The starting design is a 66-residue helical minibinder, and its target is a DUF3990 domain-containing protein from Bacteroidales. The binder lays its second and third helices against a surface made of target helices and loops.

Target sequence: MSNNVGGRKMKIKVYHGGIETIEKPVCAFGRKNLDFGQGFYVTDMREQAVKWAVLTAQKRKGQPVINRYLLDKDALKKEARFKIFKAYDTEWLEFIVASRQGFNPSARYDYIEGGIADDRVIDTVNLYISGLMSADIALKRLAMHQPNNQICLLNQSLTDKYLEYDRTESAE

Starting design: SEEEERWEKVKGPLFDKLRKQVEAVKKSSKEAARDIFENLSSEALKEGGDDAQKEIFARFVKIMRE

Structure prediction before any mutation:
Amino acid sequence: MSNNVGGRKMKIKVYHGGIETIEKPVCAFGRKNLDFGQGFYVTDMREQAVKWAVLTAQKRKGQPVINRYLLDKDALKKEARFKIFKAYDTEWLEFIVASRQGFNPSARYDYIEGGIADDRVIDTVNLYISGLMSADIALKRLAMHQPNNQICLLNQSLTDKYLEYDRTESAE
Amino acid sequence: SEEEERWEKVKGPLFDKLRKQVEAVKKSSKEAARDIFENLSSEALKEGGDDAQKEIFARFVKIMRE
Repeated sequence: MSNNVGGRKMKIKVYHGGIETIEKPVCAFGRKNLDFGQGFYVTDMREQAVKWAVLTAQKRKGQPVINRYLLDKDALKKEARFKIFKAYDTEWLEFIVASRQGFNPSARYDYIEGGIADDRVIDTVNLYISGLMSADIALKRLAMHQPNNQICLLNQSLTDKYLEYDRTESAE
Repeated sequence: SEEEERWEKVKGPLFDKLRKQVEAVKKSSKEAARDIFENLSSEALKEGGDDAQKEIFARFVKIMRE
């Protein structure tokens, strides 16, 4: 919505796919032990949010919806303890393994951005976690994929301040 | 859902195939066992989505630990 004004970077549009309108996201309502921990997950890729909305609607009976927000990403990151993962690399793998095993490495952060382990890579991650694939083999397989992009908001006060609800749309 | 109903019909034979093929190789080649799992996991994903993918993975781990 807001454009680049006076050299300040624009707020970005981010999306959450689900079956409910969420005007006031609550980070603590997120599921535990996800890739970036318990928080509110959004993406700047609308089509990815649509995929999640449709899958959620199939599982839980509901109408798929897209919640759109404006995120002042630059302002948030000036106040946040943040982490950015640019690839499915060693650092990423060690982080999400720890998170999925309940060690909560996300506790140190307010904002995490990067790829999550979707259907393309989740078998590789799970095989590694279970001791059925070595780190070297897992990293080689992960390197074959371009990451999706997700933003996990972990701090409620910063989320309330910098994530502005815009509208809810049908995912269709 | 229709996806859940379809998966329920196909998962039995798929799990039997997984067990038979993995047991044939698991003591001699972990790599071969993983390849079998990955092929069948792709099939499970197509038939029942990511819930099916999780289910066949859990079954594979059980077989490998027996």

All structures and outcomes here are computed, so each statement about binding is a prediction and not a measurement.

In the middle of the interface, the binder's Phe37, Phe57, Phe60 and Met64 cover a hydrophobic patch around target Leu127 and Leu132. Polar contacts lie to either side. Binder Asp35 and Glu38 form salt bridges with target Arg141, binder Ser41 hydrogen-bonds to target Asp123, and binder Asp50 and Asp51 pair with target Lys59. Each variant is made from the running best, initially the starting design, and is compared with it. Mutations are always in the binder.

The first variant is Arg34Ile, in helix 2. The arginine lies against target Leu127 and Met133, hydrogen-bonds to the backbone of Leu132, and sits near Arg141. Predicted affinity increases greatly, and this variant becomes the running best. Ile34 keeps only the contact with target Met133. A likely explanation is that a compact, branched side chain fits here better than a long, flexible one, and removing a positive charge from beside target Arg141 may also help.

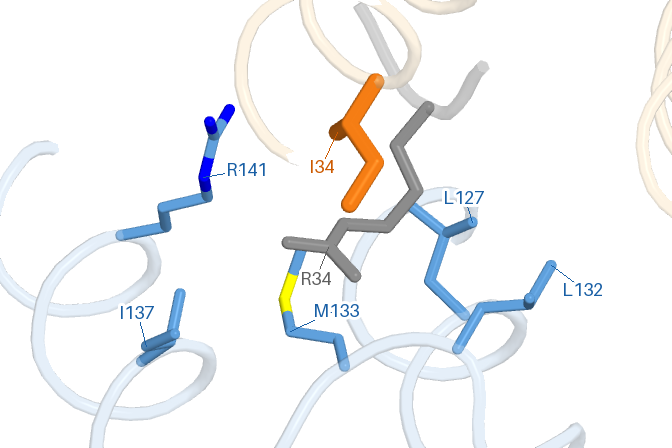
Arg34Ile near target Leu127, Leu132, Met133 and Arg141, with the old side chain in gray, the new one in orange and target residues in blue. In every panel, a dashed line is a polar contact in that particular model; only those that persist from model to model count as bonds in the text.

Gln53Trp changes a residue in helix 3. The glutamine rests against target Asp123 and hydrogen-bonds both to it and to the backbone of Asp119. The predicted effect is strongly negative. The variant has no reliable modeled placement, so its contacts cannot be read. Plausibly, a bulky and mostly nonpolar ring is a poor neighbor for these aspartates, which need water or polar partners.

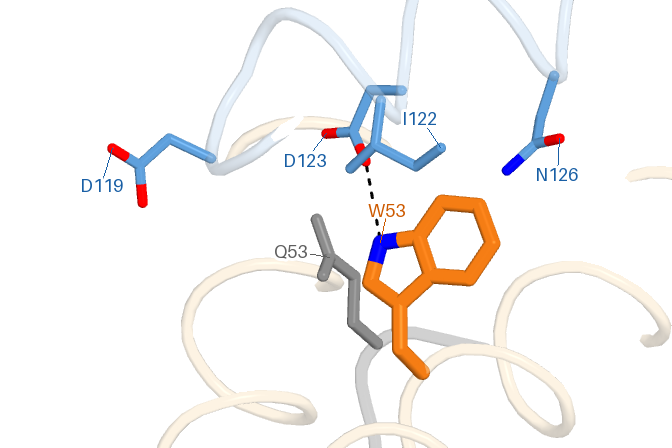
Gln53Trp with target Asp119, Ile122, Asp123 and Asn126.

Gln53Phe puts a smaller aromatic ring in place of the same glutamine, the partner of target Asp119 and Asp123. Predicted affinity is far lower than for the running best, and the bound arrangement is again uncertain. Phenylalanine has no polar group in its side chain, so it may shield the acidic surface from water while offering nothing in return.

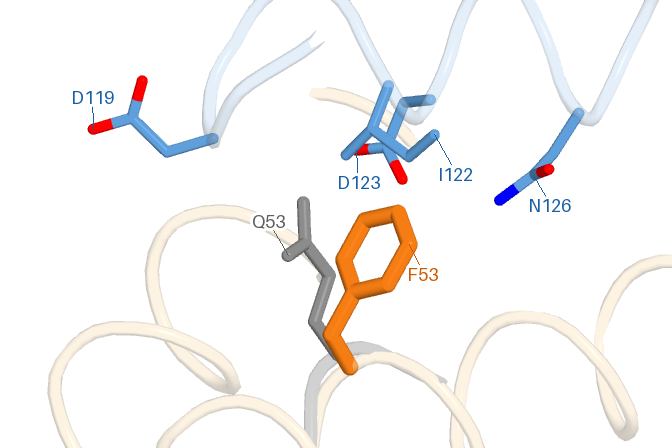
Gln53Phe laid onto the earlier design's pose, beside target Asp119, Ile122, Asp123 and Asn126.

Asp50Glu lengthens a helix 3 side chain that forms a salt bridge with target Lys59. The mutation is predicted to be harmless but brings no gain, so Asp50 stays. Glu50 makes no lasting contact with the target. This salt bridge seems to contribute little, perhaps because binder Asp51 also pairs with the lysine.

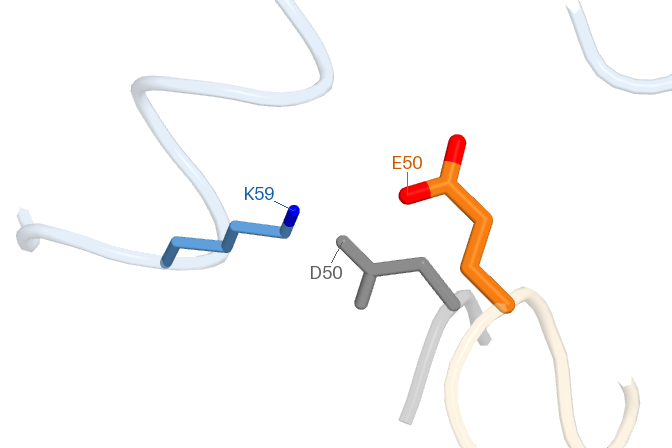
Asp50Glu and target Lys59.

Ile34Met replaces the isoleucine that touches target Met133 with a longer, unbranched hydrophobic residue. Predicted affinity decreases sharply. Met34 reaches both Leu127 and Met133 on the target, so the contacts alone do not explain the loss. Since methionine is uncharged, removing arginine's charge is probably not the whole reason for the earlier gain. Isoleucine's shape and limited flexibility seem to matter too.

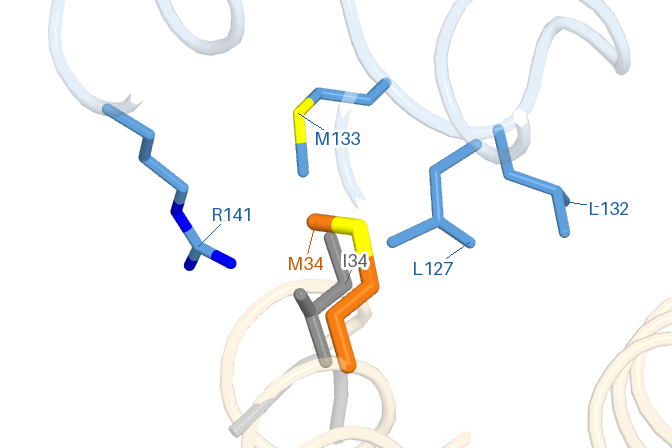
Ile34Met among target Leu127, Leu132, Met133 and Arg141.

Leu45Asn + Phe60Val alters both interface helices. Leu45 leans on target Asp119, while Phe60 covers target Leu127 and Leu132. The pair is expected to reduce affinity greatly. No dependable model of the complex emerges. Valine may leave a gap over the hydrophobic patch, but this variant cannot separate that effect from the change at position 45.

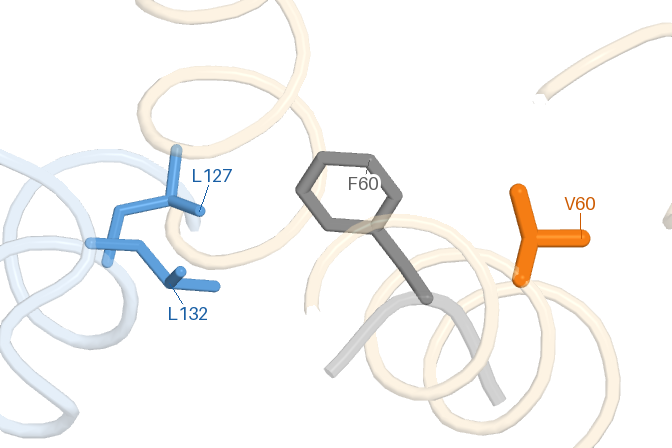
Phe60Val, with the variant laid onto the earlier design's pose, next to target Leu127 and Leu132.

Phe60Ile changes only the ring that covers target Leu127 and Leu132, and keeps the position hydrophobic. It is predicted to be very harmful, and the binder's position on the target becomes unclear. Hydrophobic character alone appears insufficient here. The reach and broad face of phenylalanine are probably needed to span the leucines, which would also fit the result for the variant carrying valine.

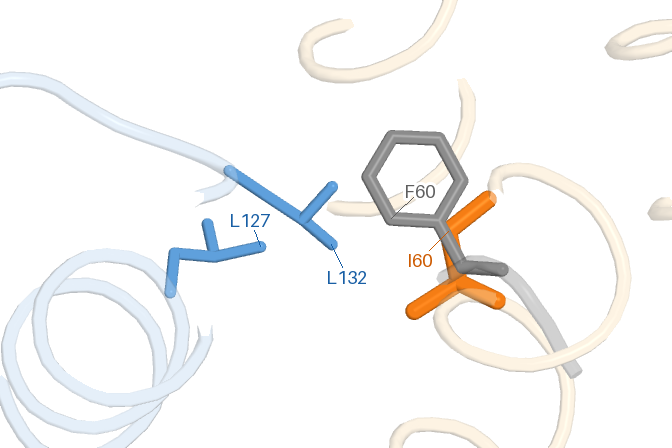
Phe60Ile with target Leu127 and Leu132.

In Leu45Lys + Phe57Leu, the leucine beside target Asp119 gives way to a positive residue, and the ring lying on target Asn126 and Leu127 to a smaller side chain. Predicted affinity is lower. Lys45 stays against target Asp119 and forms a salt bridge with it, and Leu57 keeps the ring's partners. Elsewhere, binder Val61 meets target Ser130, while binder Asp50 loses its bridge to target Lys59. Leucine may fill the space less fully, though either mutation could be responsible. A new salt bridge does not guarantee a better interface.

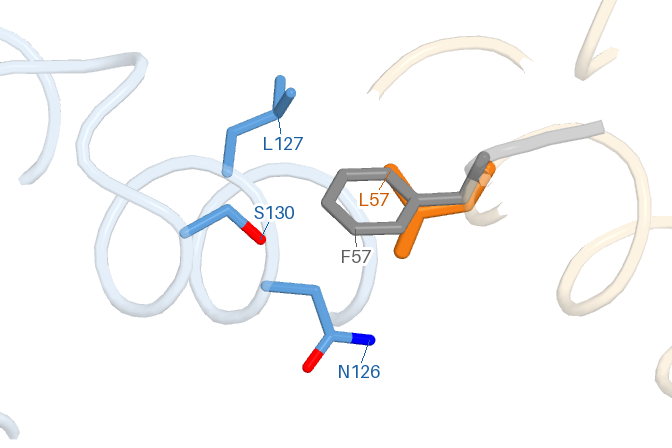
Phe57Leu beside target Asn126, Leu127 and Ser130.

Ser41Asn enlarges the small helix 2 residue that hydrogen-bonds to target Asp123. Predicted affinity decreases steeply, and the model cannot place the binder with confidence. Asparagine can also donate hydrogen bonds, so the likely difficulty is geometry: an amide may not fit where a short hydroxyl side chain meets the aspartate.

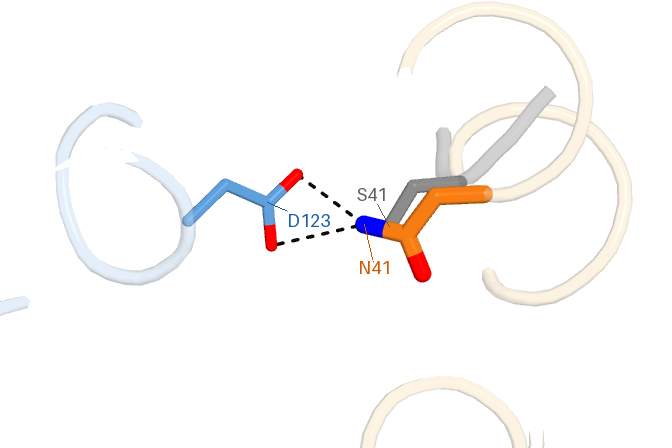
Ser41Asn and target Asp123.

The next variant is Glu38Ile + Arg59Glu. Glu38 forms a salt bridge with target Arg141, whereas Arg59 has no consistent partner on the target. The predicted effect is positive, and both mutations join Arg34Ile in the running best. Ile38 only grazes target Arg141, and Glu59 is no more engaged than the arginine was, so the contacts offer little explanation. A nonpolar residue at the rim of the hydrophobic patch might help, as might the redistribution of charge, but neither mutation can be credited alone.

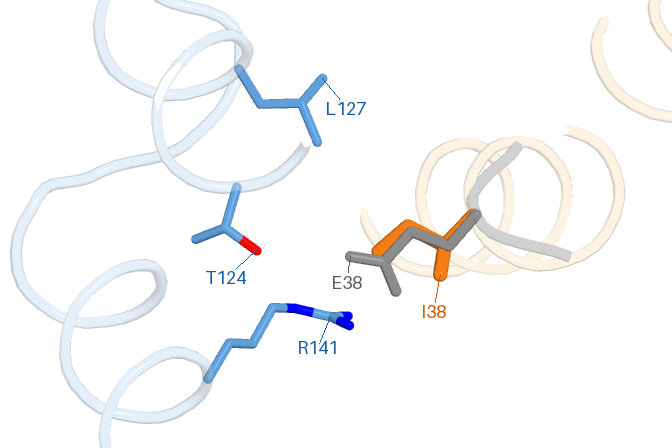
Glu38Ile near target Thr124, Leu127 and Arg141.

Phe37Tyr adds a hydroxyl to the ring that sits against target Asp123 and Leu127. This mutation is predicted to be harmful. Tyr37 retains those contacts and gains a hydrogen bond to Asp123. Binder Phe57 also reaches target Ser130, while the bridge from binder Asp50 to target Lys59 disappears. The new hydrogen bond may not repay the cost of taking the hydroxyl out of water and making room for it.

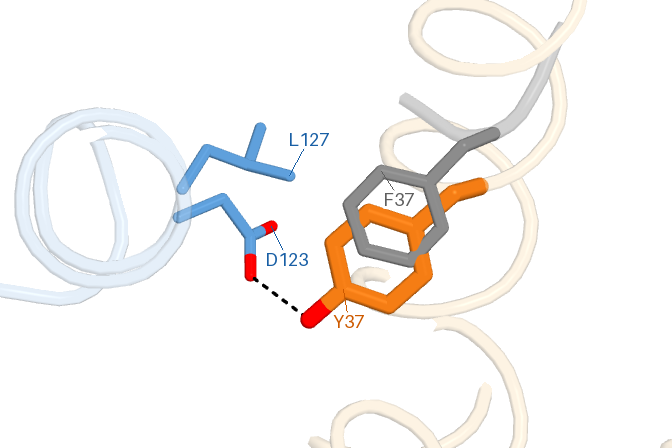
Phe37Tyr with target Asp123 and Leu127.

Asp51Asn + Gln53Arg neutralizes a partner of target Lys59 and replaces the glutamine that hydrogen-bonds to target Asp119 and Asp123. Predicted affinity is about the same, and the running best is kept. Asn51 has no stable target contact, Arg53 lies against target Ile122, and binder Ile38 now touches target Leu127. The glutamine's hydrogen bonds can therefore be lost without a net penalty, at least in this pairing. Arginine may be tolerated because it is polar and its charge suits the nearby aspartates.

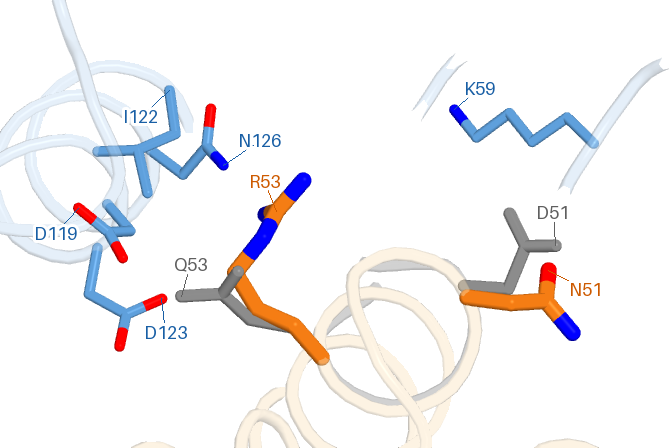
Asp51Asn + Gln53Arg with target Lys59, Asp119, Ile122 and Asp123.

Gln53Met + Arg65Gln changes the same glutamine, next to target Asp119 and Asp123, along with an arginine that hydrogen-bonds to the backbone of target Ser130. The predicted effect is large and negative. There is no trustworthy bound structure to inspect. Methionine is close to glutamine in size, which suggests that lost polarity matters, although the change at position 65 may share the responsibility.

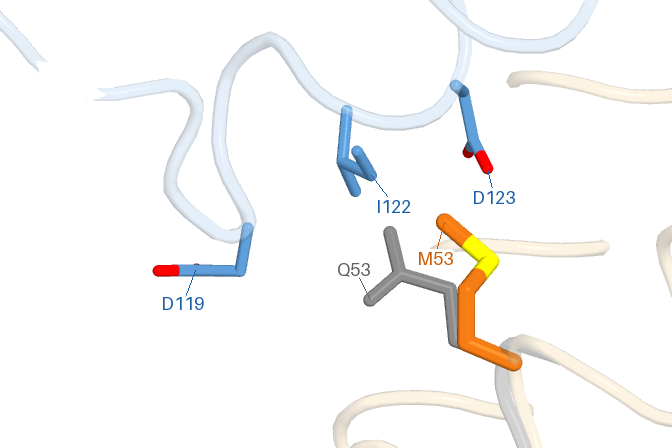
Gln53Met, with the variant laid onto the earlier design's pose, near target Asp119, Ile122 and Asp123.

Ile34Glu puts a negative charge where isoleucine contacts target Met133, not far from Arg141. Predicted affinity is much lower. Glu34 lies against target Leu127 and Met133 without forming a salt bridge to Arg141, which probably leaves its charge in unfavorable, nonpolar surroundings. Arginine, methionine and glutamate all reach Leu127 and all fare far worse than isoleucine, consistent with a preference for a short, branched hydrophobic side chain.

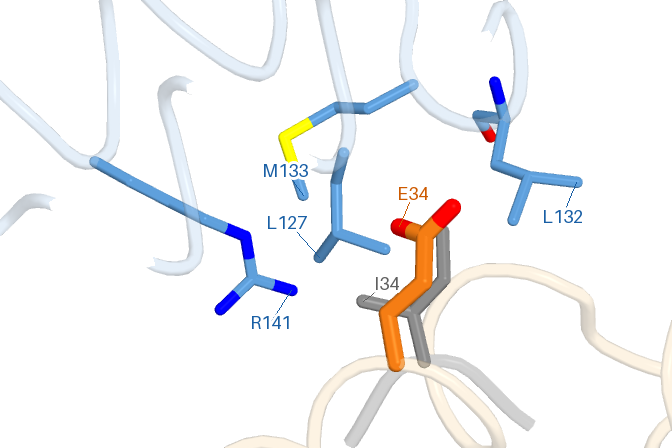
Ile34Glu among target Leu127, Leu132, Met133 and Arg141.

Glu31Asp shortens a helix 2 residue that just brushes target Arg141. The predicted effect is neutral, and the mutation is not carried forward. Asp31 has no persistent contact with the target. With the charge preserved and the original contact so marginal, there is probably little to lose.

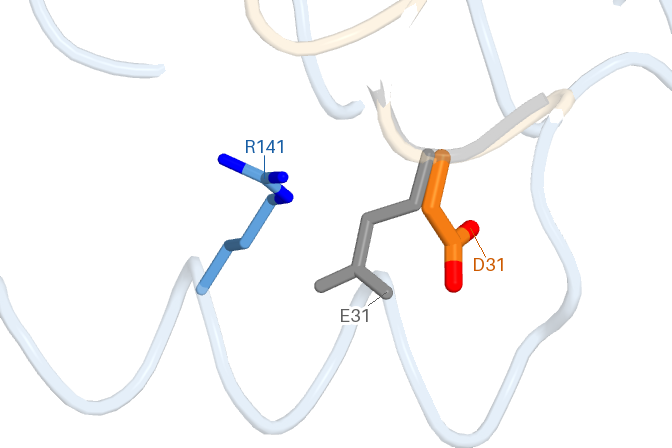
Glu31Asp and target Arg141.

Leu45Phe places an aromatic ring where leucine rests on target Asp119. It is expected to enhance affinity, and it enters the running best. Phe45 keeps the contact with Asp119 and extends to target Leu55, while binder Gln53 now also packs against Asp119. The larger side chain seems to reach hydrophobic surface that leucine leaves uncovered. The earlier asparagine and lysine variants fit this reading, though each carries a second mutation.

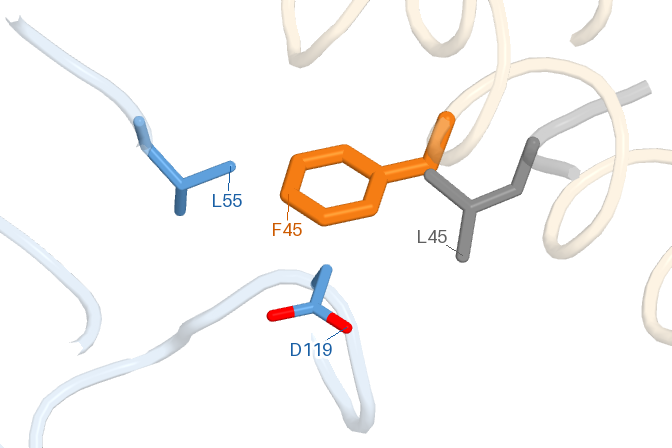
Leu45Phe with target Leu55 and Asp119.

In Lys30Gln + Asp50Glu, the original lysine touches target Leu132 and hydrogen-bonds to its backbone, and the aspartate pairs with target Lys59. Predicted affinity is essentially unchanged, so neither mutation is kept. Gln30 preserves the backbone hydrogen bond but not the packing, and Glu50 makes only glancing contact with the target lysine. Both positions appear to tolerate a similar polar residue.

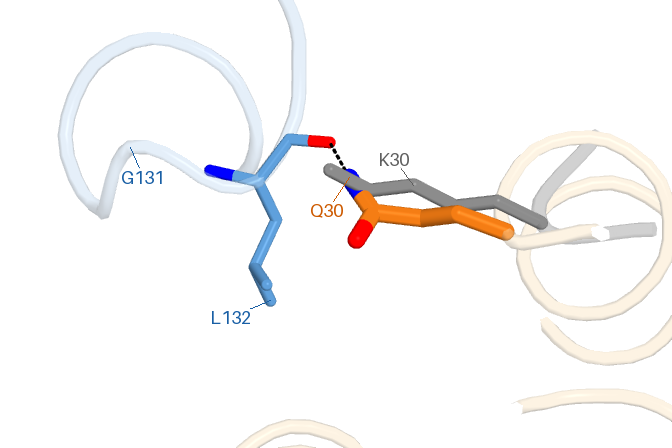
Lys30Gln beside target Gly131 and Leu132.

Gln53Leu substitutes a medium-sized aliphatic residue for the glutamine, which in the running best both packs against and hydrogen-bonds to target Asp119 and Asp123. The mutation is predicted to be highly harmful. Leu53 touches target Asp119 and Ile122, but the hydrogen bonds are gone, and binder Asp51 loses its salt bridge to target Lys59. Because leucine is not especially bulky, the result points to polarity as the main requirement at this position.

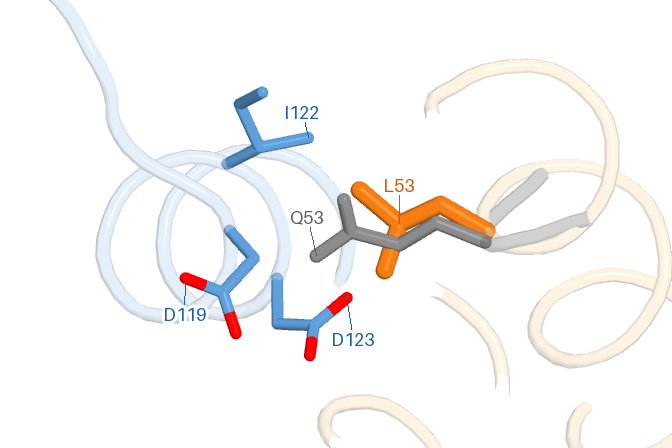
Gln53Leu with target Asp119, Ile122 and Asp123.

The best design overall carries Arg34Ile + Glu38Ile + Leu45Phe + Arg59Glu. Its predicted affinity is far higher than that of the starting design, and its interface is modeled with confidence.

Final design: SEEEERWEKVKGPLFDKLRKQVEAVKKSSKEAAIDIFINLSSEAFKEGGDDAQKEIFAEFVKIMRE

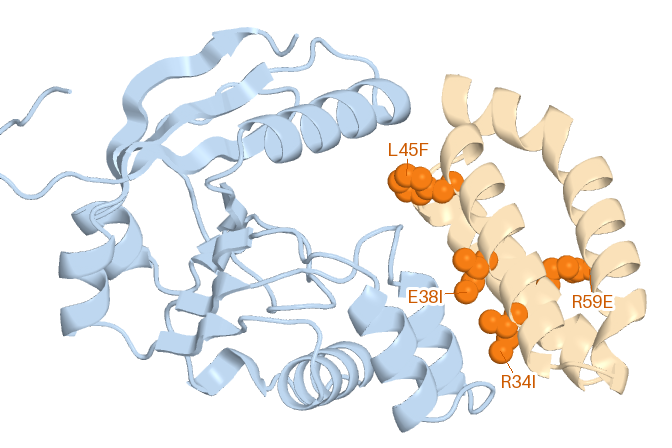
The whole final complex, with the target in pale blue, the binder in pale orange and the side chains that differ from the start as orange spheres.

For this target, the predictions favor well-fitted hydrophobic side chains over its Leu127, Leu132 and Met133. On the binder, that means a compact isoleucine at 34 and phenylalanines at 37 and 60, supported by Phe57, changed only as part of a pair, and Met64, which is untested. Another phenylalanine at 45 extends the interface to target Leu55. Ile38 and Glu59 are favored together, with their separate roles unresolved.

Facing target Asp119 and Asp123, the predictions favor polar binder residues: a small serine at 41 and glutamine at 53, where arginine is tolerated alongside Asp51Asn. The contacts made by binder positions 30, 31, 50 and 51 appear more forgiving of conservative changes. The changes to avoid, according to the predictions, are long or charged side chains at 34, an added hydroxyl at 37, a larger amide at 41, hydrophobic residues at 53 and smaller branched residues at 60. Across these variants, matching the local shape and polarity is a better guide to predicted affinity than adding a hydrogen bond or salt bridge.